# Mutating a nanobody against an Emticicia protein

The starting design is a 118-residue nanobody that sits against a largely helical surface of an Immunity protein 30 domain-containing protein from an unclassified Emticicia.

Target: MNPQLNKESIINARQLTNDQDYQVFEEIAQLSNQGTLTIEDFDTICHGFYDDSEDFDFLSEGLSECLNRIMEGYPIETYVEKLVDAIEIFNDHAIMSYGFILSQWFIDEEKRTILSGLINRKSEETKEIFRRVLNEQIAFYNNYDGLGYMAGSANKLLQGIK

Starting nanobody: QVQLVETGGGLVQAGGSLRLSCATSGFISIFSIPGWYRQAPGKERELVASILGNGSAYYADSVKGRFTISRDNAKNTISLEMNSLKPDDTAVYYCNIVDRYRKEPYNWGQGTQVTVSS

Folding the sequences together gives this model.
């Protein structure tokens, strides 16, 4: 793990209520841009997601870019596996964030098949977290004209969880 | 307030091409779902294409293989390349963005007219 990362600092700052909080995530972005974050830092970065953050867009984009940079050069299957394994870190303060990240993968049939296979190896407790995530995604996309294809893709993954 | 300005429409013969552009004053995040929509006279507005933060694109069946959506984060623009245009593509074209945590939807712009003559 990168020694400049601190899980407790990330958790304490993710609400983004003051300038010091922003500085925590700006420093993470600098580490990411320097190429110093590795796959061993993936789970620590995931602790930064927070659905009730005062500045969700800033937080979510920055952290998602960090995860993408960490996983650059790995097979997609490795990224999907890391994401599936990380759901416990998001539960239950970042379930919407997790769903939005997952949606980048479940709209594609090939990636949806990989997701389904990995999810079905998890405990029943973990599968229920995935079902909750997907039901919330379906409900979200049904509120927008033209986004029925997103809800349909989420439902296909949901129906694939045994 | 995010402003959405569509350009690039016009009159073109069947088989022709056009490129639409959408300039936005707002921030397009990886969780945003920018899209192109169209509305022909007497019809409901329909999604034509959308693009996710990872580059994955959706196309309505009627335009697959002919239209290409793209985004340019540096220019804060969303584009629609339209090839092999047909008279049935005649419509006012609108861009819009679904921001997954925004409390209020973006207002629709005036759109840009595309007319495809036979």
């Amino acid at each position: 793990m990168n020694p400049q990362l601190n899980k407790e600092s990330i958790i304490n700052a993710r609400q983004l209520t003051n300038d010091q909080d922003y500085q925590v995530f700006e420093e993470i972005a600098q580490l990411s841009n320097q190429g110093t974050l590795t796959i061993e830092d993936f789970d620590t970065i995931c602790h930064g997601f927070y659905d009730d953050s005062e500045d969700f867009d800033f937080l979510s984009e920055g952290l998602s870019e960090c995860l993408n940079r960490i996983m650059e050069g790995y097979p997609i299957e490795t990224y999907v596996e890391k994401l599936v394994d990380a759901i416990e870190i998001f539960n239950d303060h970042a379930i919407m964030s997790y769903g939005f990240i997952l949606s980048q993968w479940f709209i594609d049939e090939e990636k949806r098949t990989i997701l389904s296979g990995l999810i079905n190896r998890k405990s029943e407790e973990t599968k229920e977290i995935f079902r909750r995530v997907l039901n919330e995604q379906i409900a979200f996309y049904n509120n927008y004209d033209g986004l029925g294809y997103m809800a349909g893709s989420a439902n296909k993954l949901l129906q694939g969880i045994k | 307030q995010v402003q959405l300005v569509e350009t690039g429409g016009g009159l073109v013969q069947a088989g022709g091409s056009l490129r639409l552009s959408c300039a936005t004053s707002g921030f397009i995040s990886i969780f945003s779902i920018p899209g192109w929509y169209r509305q022909a006279p007497g019809k409901e507005r329909e999604l034509v294409a959308s693009i996710l933060g990872n580059g994955s694109a959706y196309y309505a069946d009627s335009v697959k293989g002919r239209f290409t959506i793209s985004r340019d984060n540096a220019k804060n623009t969303i584009s629609l390349e339209m090839n092999s245009l047909k008279p049935d593509d005649t419509a006012v074209y609108y861009c819009n963005i679904v921001d997954r945590y925004r409390k209020e939807p973006y207002n629709w712009g005036q759109g840009t007219q595309v007319t495809v003559s036979s």

The structures are computed, and every effect on binding is a model's judgment of the interface rather than a measurement. Numbering runs sequentially along each chain, not by an antibody scheme.

In CDR1, F31 rests against target F56, S60, F100 and I101. CDR2 hydrogen-bonds to target Q104 and Y149, while CDR3 reaches target F56, F100, Y144 and L147. Each variant is made from, and compared with, the best design so far, called the template.

## I30Y

Problem: In CDR1, I30 touches target S64. What does a larger, aromatic tyrosine do?

Solution: Predicted affinity increases, and I30Y joins the template. Y30 keeps that contact, reaches target Q104 and makes a backbone hydrogen bond to E61, so broader coverage may explain the gain.

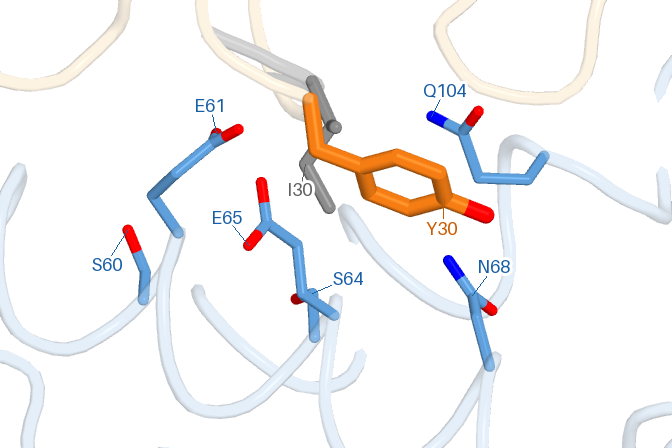
I30Y near target E61, S64 and Q104, with the old side chain gray, the new one orange and target residues blue. Dashes in these pictures mark polar contacts in a single prediction; a bond that most other predictions lack is treated as absent in the text.

## V98P and Y101F

Problem: In CDR3, V98 meets target F140, Y144 and L147, and Y101 meets target F56. How do proline and phenylalanine compare?

Solution: The pair ranks worse. F101 adds target F100, but P98 retains only L147. Losing those aromatic neighbors may matter, though neither mutation is isolated.

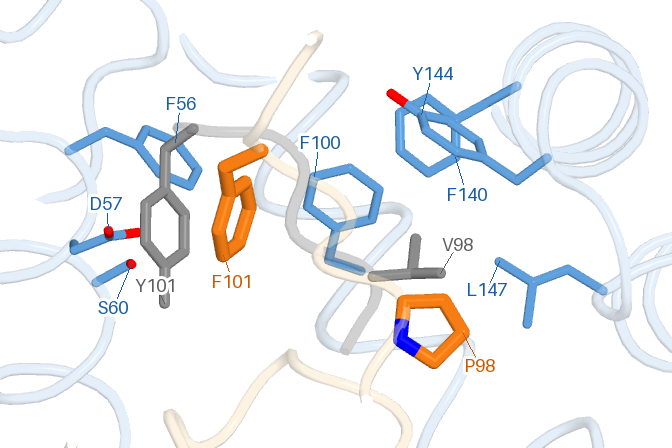
V98P and Y101F with target F56, F100, F140, Y144 and L147.

## Y30A

Problem: Binder Y30 lies against target S64 and Q104. What if it shrinks to alanine?

Solution: The predicted effect is negative. A30 makes backbone hydrogen bonds to target E61 and Q104 but loses the packing, suggesting that the large side chain itself contributes.

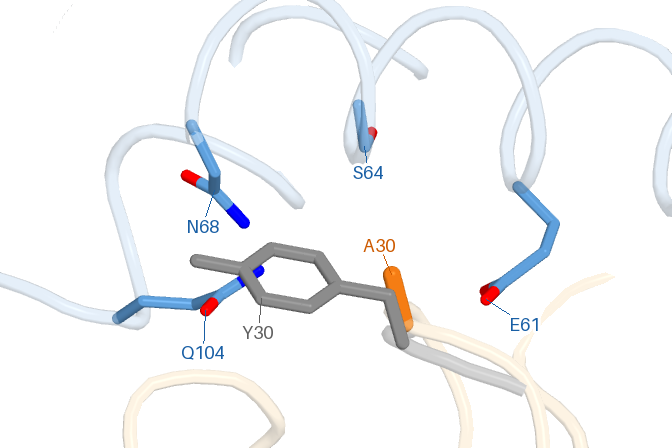
Y30A beside target E61, S64 and Q104.

## F31Y

Problem: Binder F31 sits among target F56, S60, F100 and I101. What does adding a hydroxyl do?

Solution: It is predicted to be damaging. Y31 hydrogen-bonds to target S64 but leaves F56. Burying a hydroxyl means stripping away its water, a cost this mostly nonpolar site may not repay.

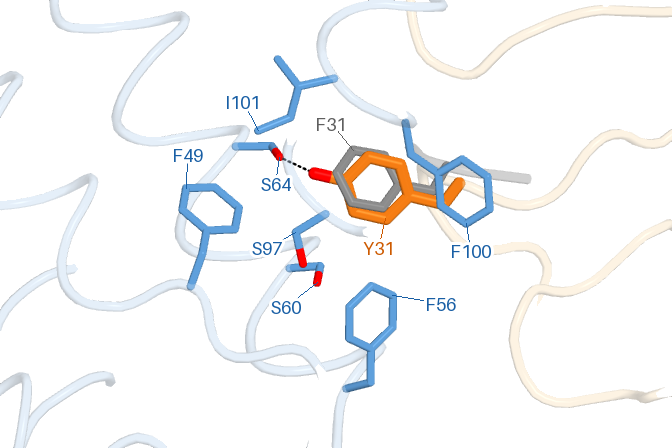
F31Y among target F56, S64, F100 and I101.

## Y106A

Problem: Y106 in CDR3 has no consistent contact with the target. Does trimming it to alanine matter?

Solution: The mutation is predicted to be tolerated, and the template stays. A106 also lacks a steady partner, which fits the result, although binder R100 picks up target Y141.

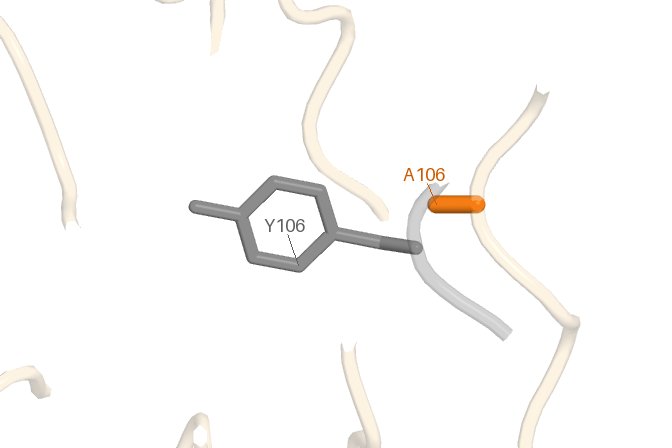
Y106A, with no target residue near enough to draw.

## S56A

Problem: S56 in CDR2 touches target I107. What happens when alanine removes its hydroxyl?

Solution: The variant ranks about level and is not kept. A56 still touches target I107, so the hydroxyl appears dispensable.

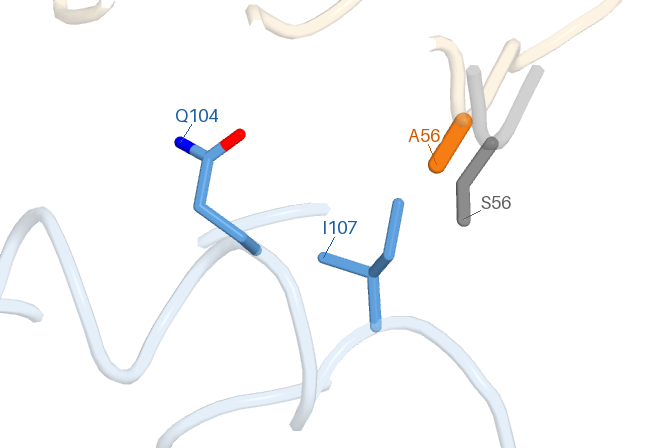
S56A near target Q104 and I107.

## S56T

Problem: Threonine instead adds a methyl to binder S56, beside target I107. Does the bulk make a difference?

Solution: Predicted affinity is essentially unchanged, and serine stays. T56 makes the same contact, suggesting that several small side chains fit.

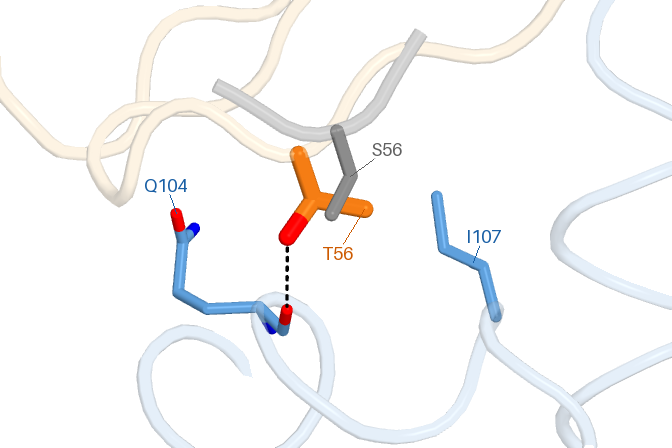
S56T near target Q104 and I107.

## S29K

Problem: S29 in CDR1 only grazes target E61. How does a long, positively charged lysine fare?

Solution: S29K is predicted to be advantageous and enters the template. K29 lies along target D57 and E61, forming a salt bridge with D57. Its reach and charge plausibly suit this acidic patch. Nearby, binder F31 gains target E61 and S64 but loses F56.

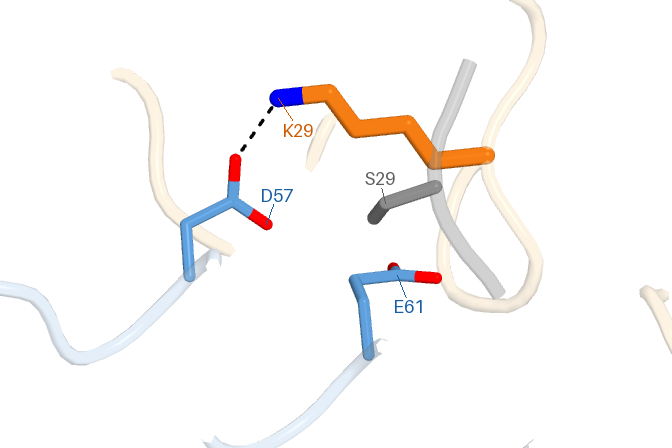
S29K beside target D57 and E61.

## S56A and P105A

Problem: Binder S56 now hydrogen-bonds to the backbone of target Q104 and touches I107, while P105 in CDR3 has no lasting contact. What if both become alanine?

Solution: This variant is expected to be a stronger binder, and both mutations carry forward. A56 keeps only target I107, and A105 reaches target Y144. Binder Y30 trades its hydrogen bond to target E61 for one to N68, F31 regains target F56, and K29 loses its salt bridge. The earlier neutral S56A result hints at a role for P105A, but that was on a different template.

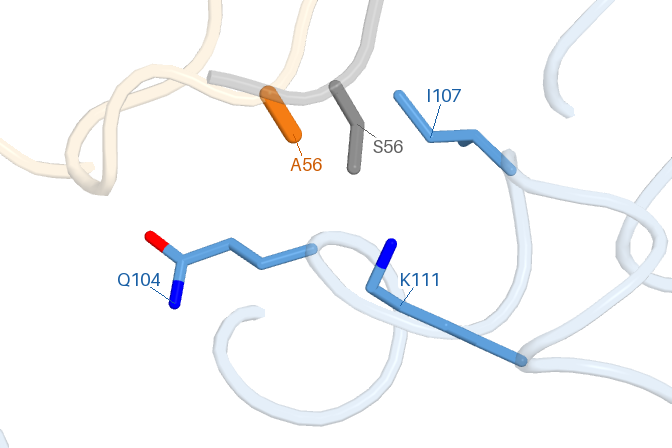
S56A with target Q104, I107 and K111.

## F31L and Y101K

Problem: Binder F31 contacts target F56, S60, F100 and I101. Binder Y101 rests on target F56 and M96 and hydrogen-bonds to the D51 backbone. What do leucine and lysine do in their places?

Solution: Predicted affinity decreases. L31 gains a backbone hydrogen bond to target E61 but loses F56 and S60, while K101 loses target M96. Either missing ring could be responsible.

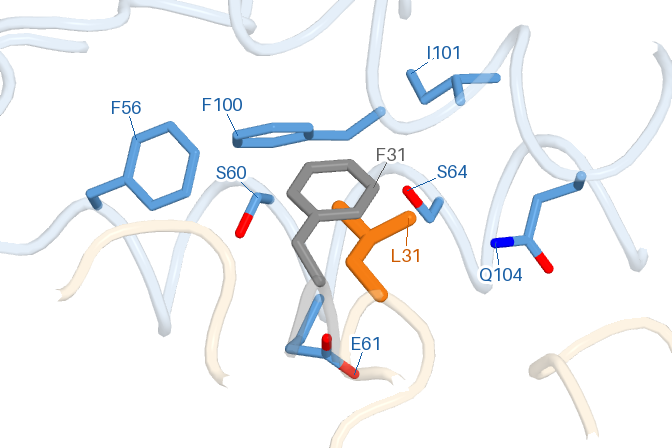
F31L among target F56, S60, F100 and I101.

## Y101D

Problem: Binder Y101 spans target D51, F56 and M96. How does a short, acidic aspartate compare?

Solution: It ranks worse. D101 loses those contacts and sits near the negative charge of target D57, whose salt bridge with binder R102 disappears. Lost packing and repulsion probably both contribute.

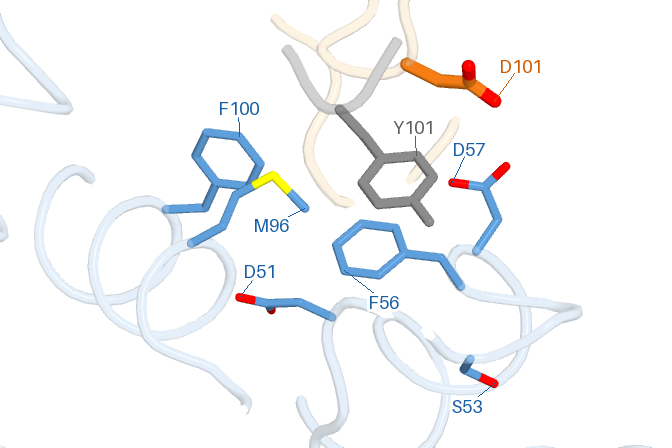
Y101D near target D51, F56, D57 and M96.

## R100V

Problem: R100 in CDR3 lies against target F100, F140 and Y141, hydrogen-bonding to S103 and Y141. What follows from a swap to valine?

Solution: The predicted effect is neutral, and arginine stays. V100 keeps target F100 and F140 without the hydrogen bonds. Binder I33 and L52 gain contacts with the aromatic patch, which may compensate.

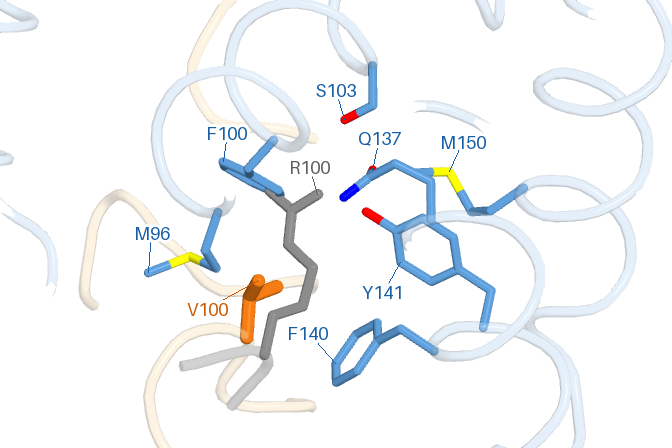
R100V with target F100, S103, F140 and Y141.

## F31Y and V98A

Problem: Binder F31 occupies the site around target F56 and F100, and V98 meets target Y144 and L147. How do tyrosine and alanine fare together?

Solution: Predicted affinity drops sharply. Y31 exchanges target F56 for S64 and Q104, and A98 loses target Y144. F31Y already ranks worse alone, and reduced packing at 98 may add to the cost.

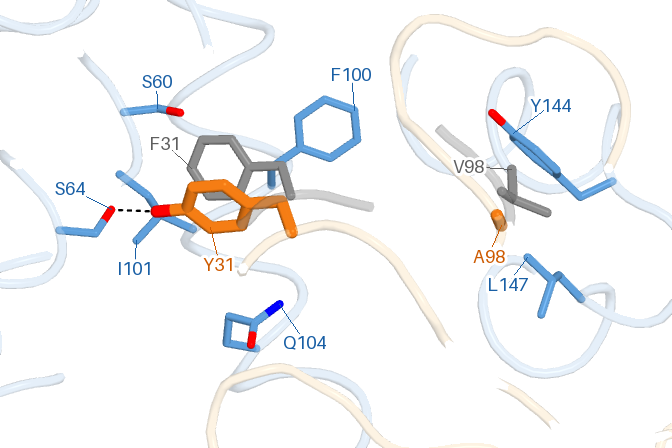
F31Y and V98A with target S64, F100, Y144 and L147.

## K29S

Problem: Binder K29 now touches target D57 without a salt bridge. Does returning to serine matter?

Solution: The variant is expected to be a much weaker binder. S29 scarcely reaches target D57 or E61, and binder Y101 loses its hydrogen bond to target D51. Lysine may supply useful reach and electrostatic attraction even without a close ion pair.

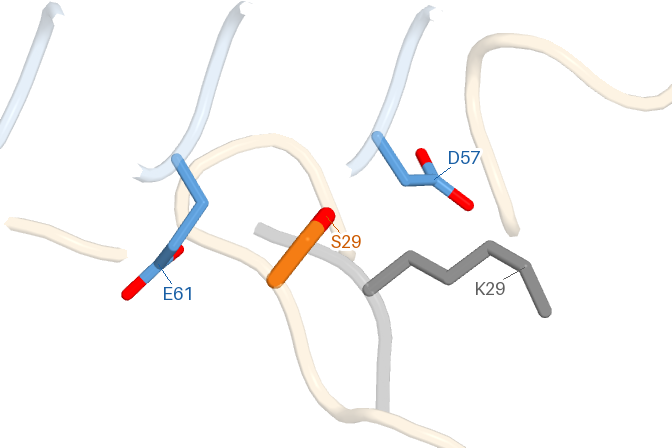
K29S beside target D57 and E61.

## F31Y and S50M

Problem: Binder F31 touches target F56 and its neighbors, while S50 in CDR2 hydrogen-bonds to target Y149. What happens with tyrosine and methionine, respectively?

Solution: The pair ranks far worse. Y31 again loses target F56, and M50 gives up the hydrogen bond to contact target I107 and M150. Both losses may count, but S50M is not tested alone.

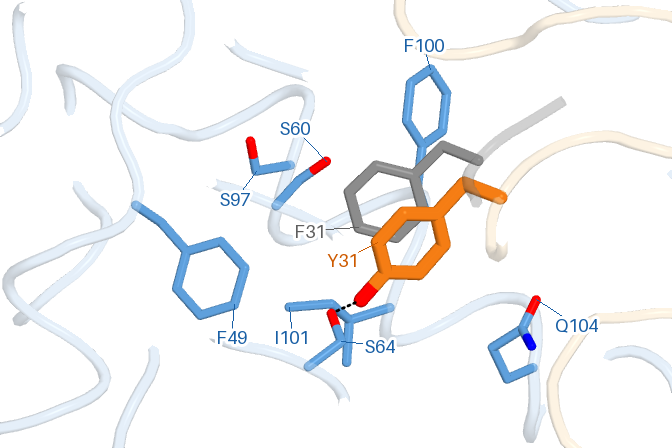
F31Y among target S64, F100, I101 and Q104.

## N54F and A56S

Problem: In CDR2, N54 meets target Q104 through packing and a backbone hydrogen bond, and A56 touches target I107. What do phenylalanine and serine bring?

Solution: Together they are predicted to be damaging. F54 contacts target N68, Q104 and W105 but loses its hydrogen bond, while S56 bonds to the target Q104 backbone. Serine and alanine at 56 ranked alike earlier, making N54F the likelier, though unproven, cause.

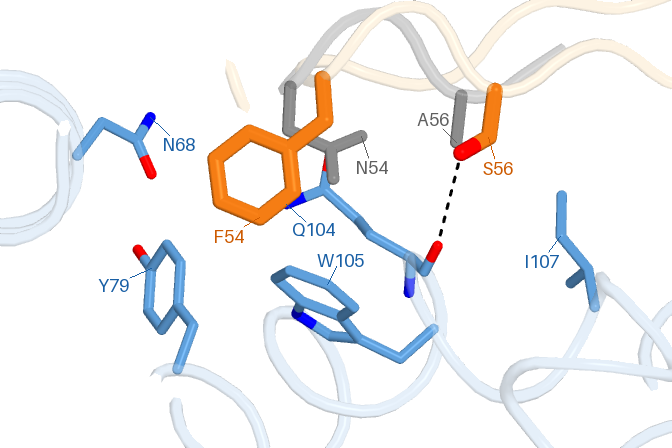
N54F and A56S near target N68, Q104, W105 and I107.

## K103W

Problem: K103 in CDR3 leans on target F140 and makes a backbone hydrogen bond to Y144. How does a bulky tryptophan do?

Solution: Predicted affinity decreases. W103 keeps both interactions and adds packing with target N143 and Y144, so the contacts do not explain the result.

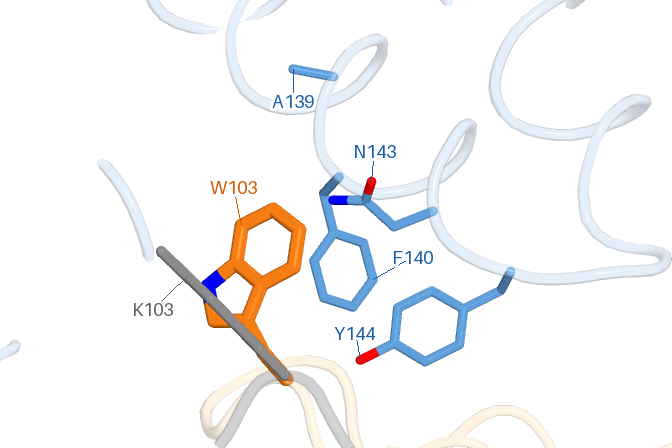
K103W beside target F140, N143 and Y144.

## The final design: S29K, I30Y, S56A and P105A

The best design carries these four mutations. It ranks far better than the start, and its interface is predicted with confidence.

Final nanobody: QVQLVETGGGLVQAGGSLRLSCATSGFIKYFSIPGWYRQAPGKERELVASILGNGAAYYADSVKGRFTISRDNAKNTISLEMNSLKPDDTAVYYCNIVDRYRKEAYNWGQGTQVTVSS

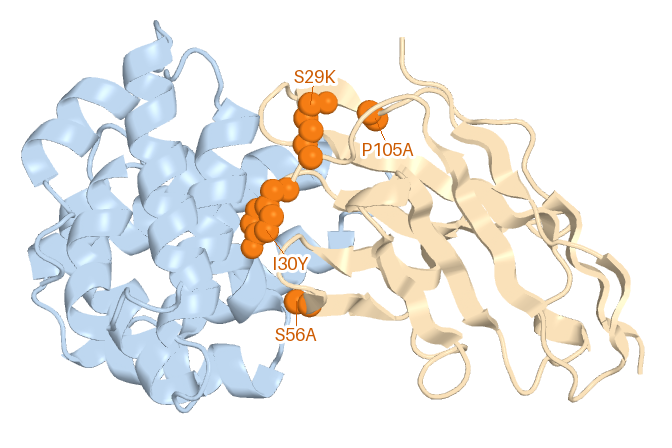
The final complex, with the target pale blue, the binder pale orange and the mutated side chains as orange spheres.

## What this target wants from a binder

In CDR1, the predictions favor a long, positive side chain at 29 near target D57, tyrosine at 30 across target S64 and Q104, and phenylalanine at 31 against target F56, F100 and I101.

In CDR3, they favor tyrosine at 101 against target F56 and M96. Paired mutations give less direct support for binder V98 and A105 near target Y144, and for the hydrogen bonds from binder S50 and N54 to target Y149 and Q104. Binder position 56 accepts several small residues, 100 tolerates valine, and 106 tolerates alanine.

The predictions argue against shortening binder residues 29 or 30, adding a hydroxyl at 31, placing an acid at 101 beside target D57, or putting tryptophan at 103.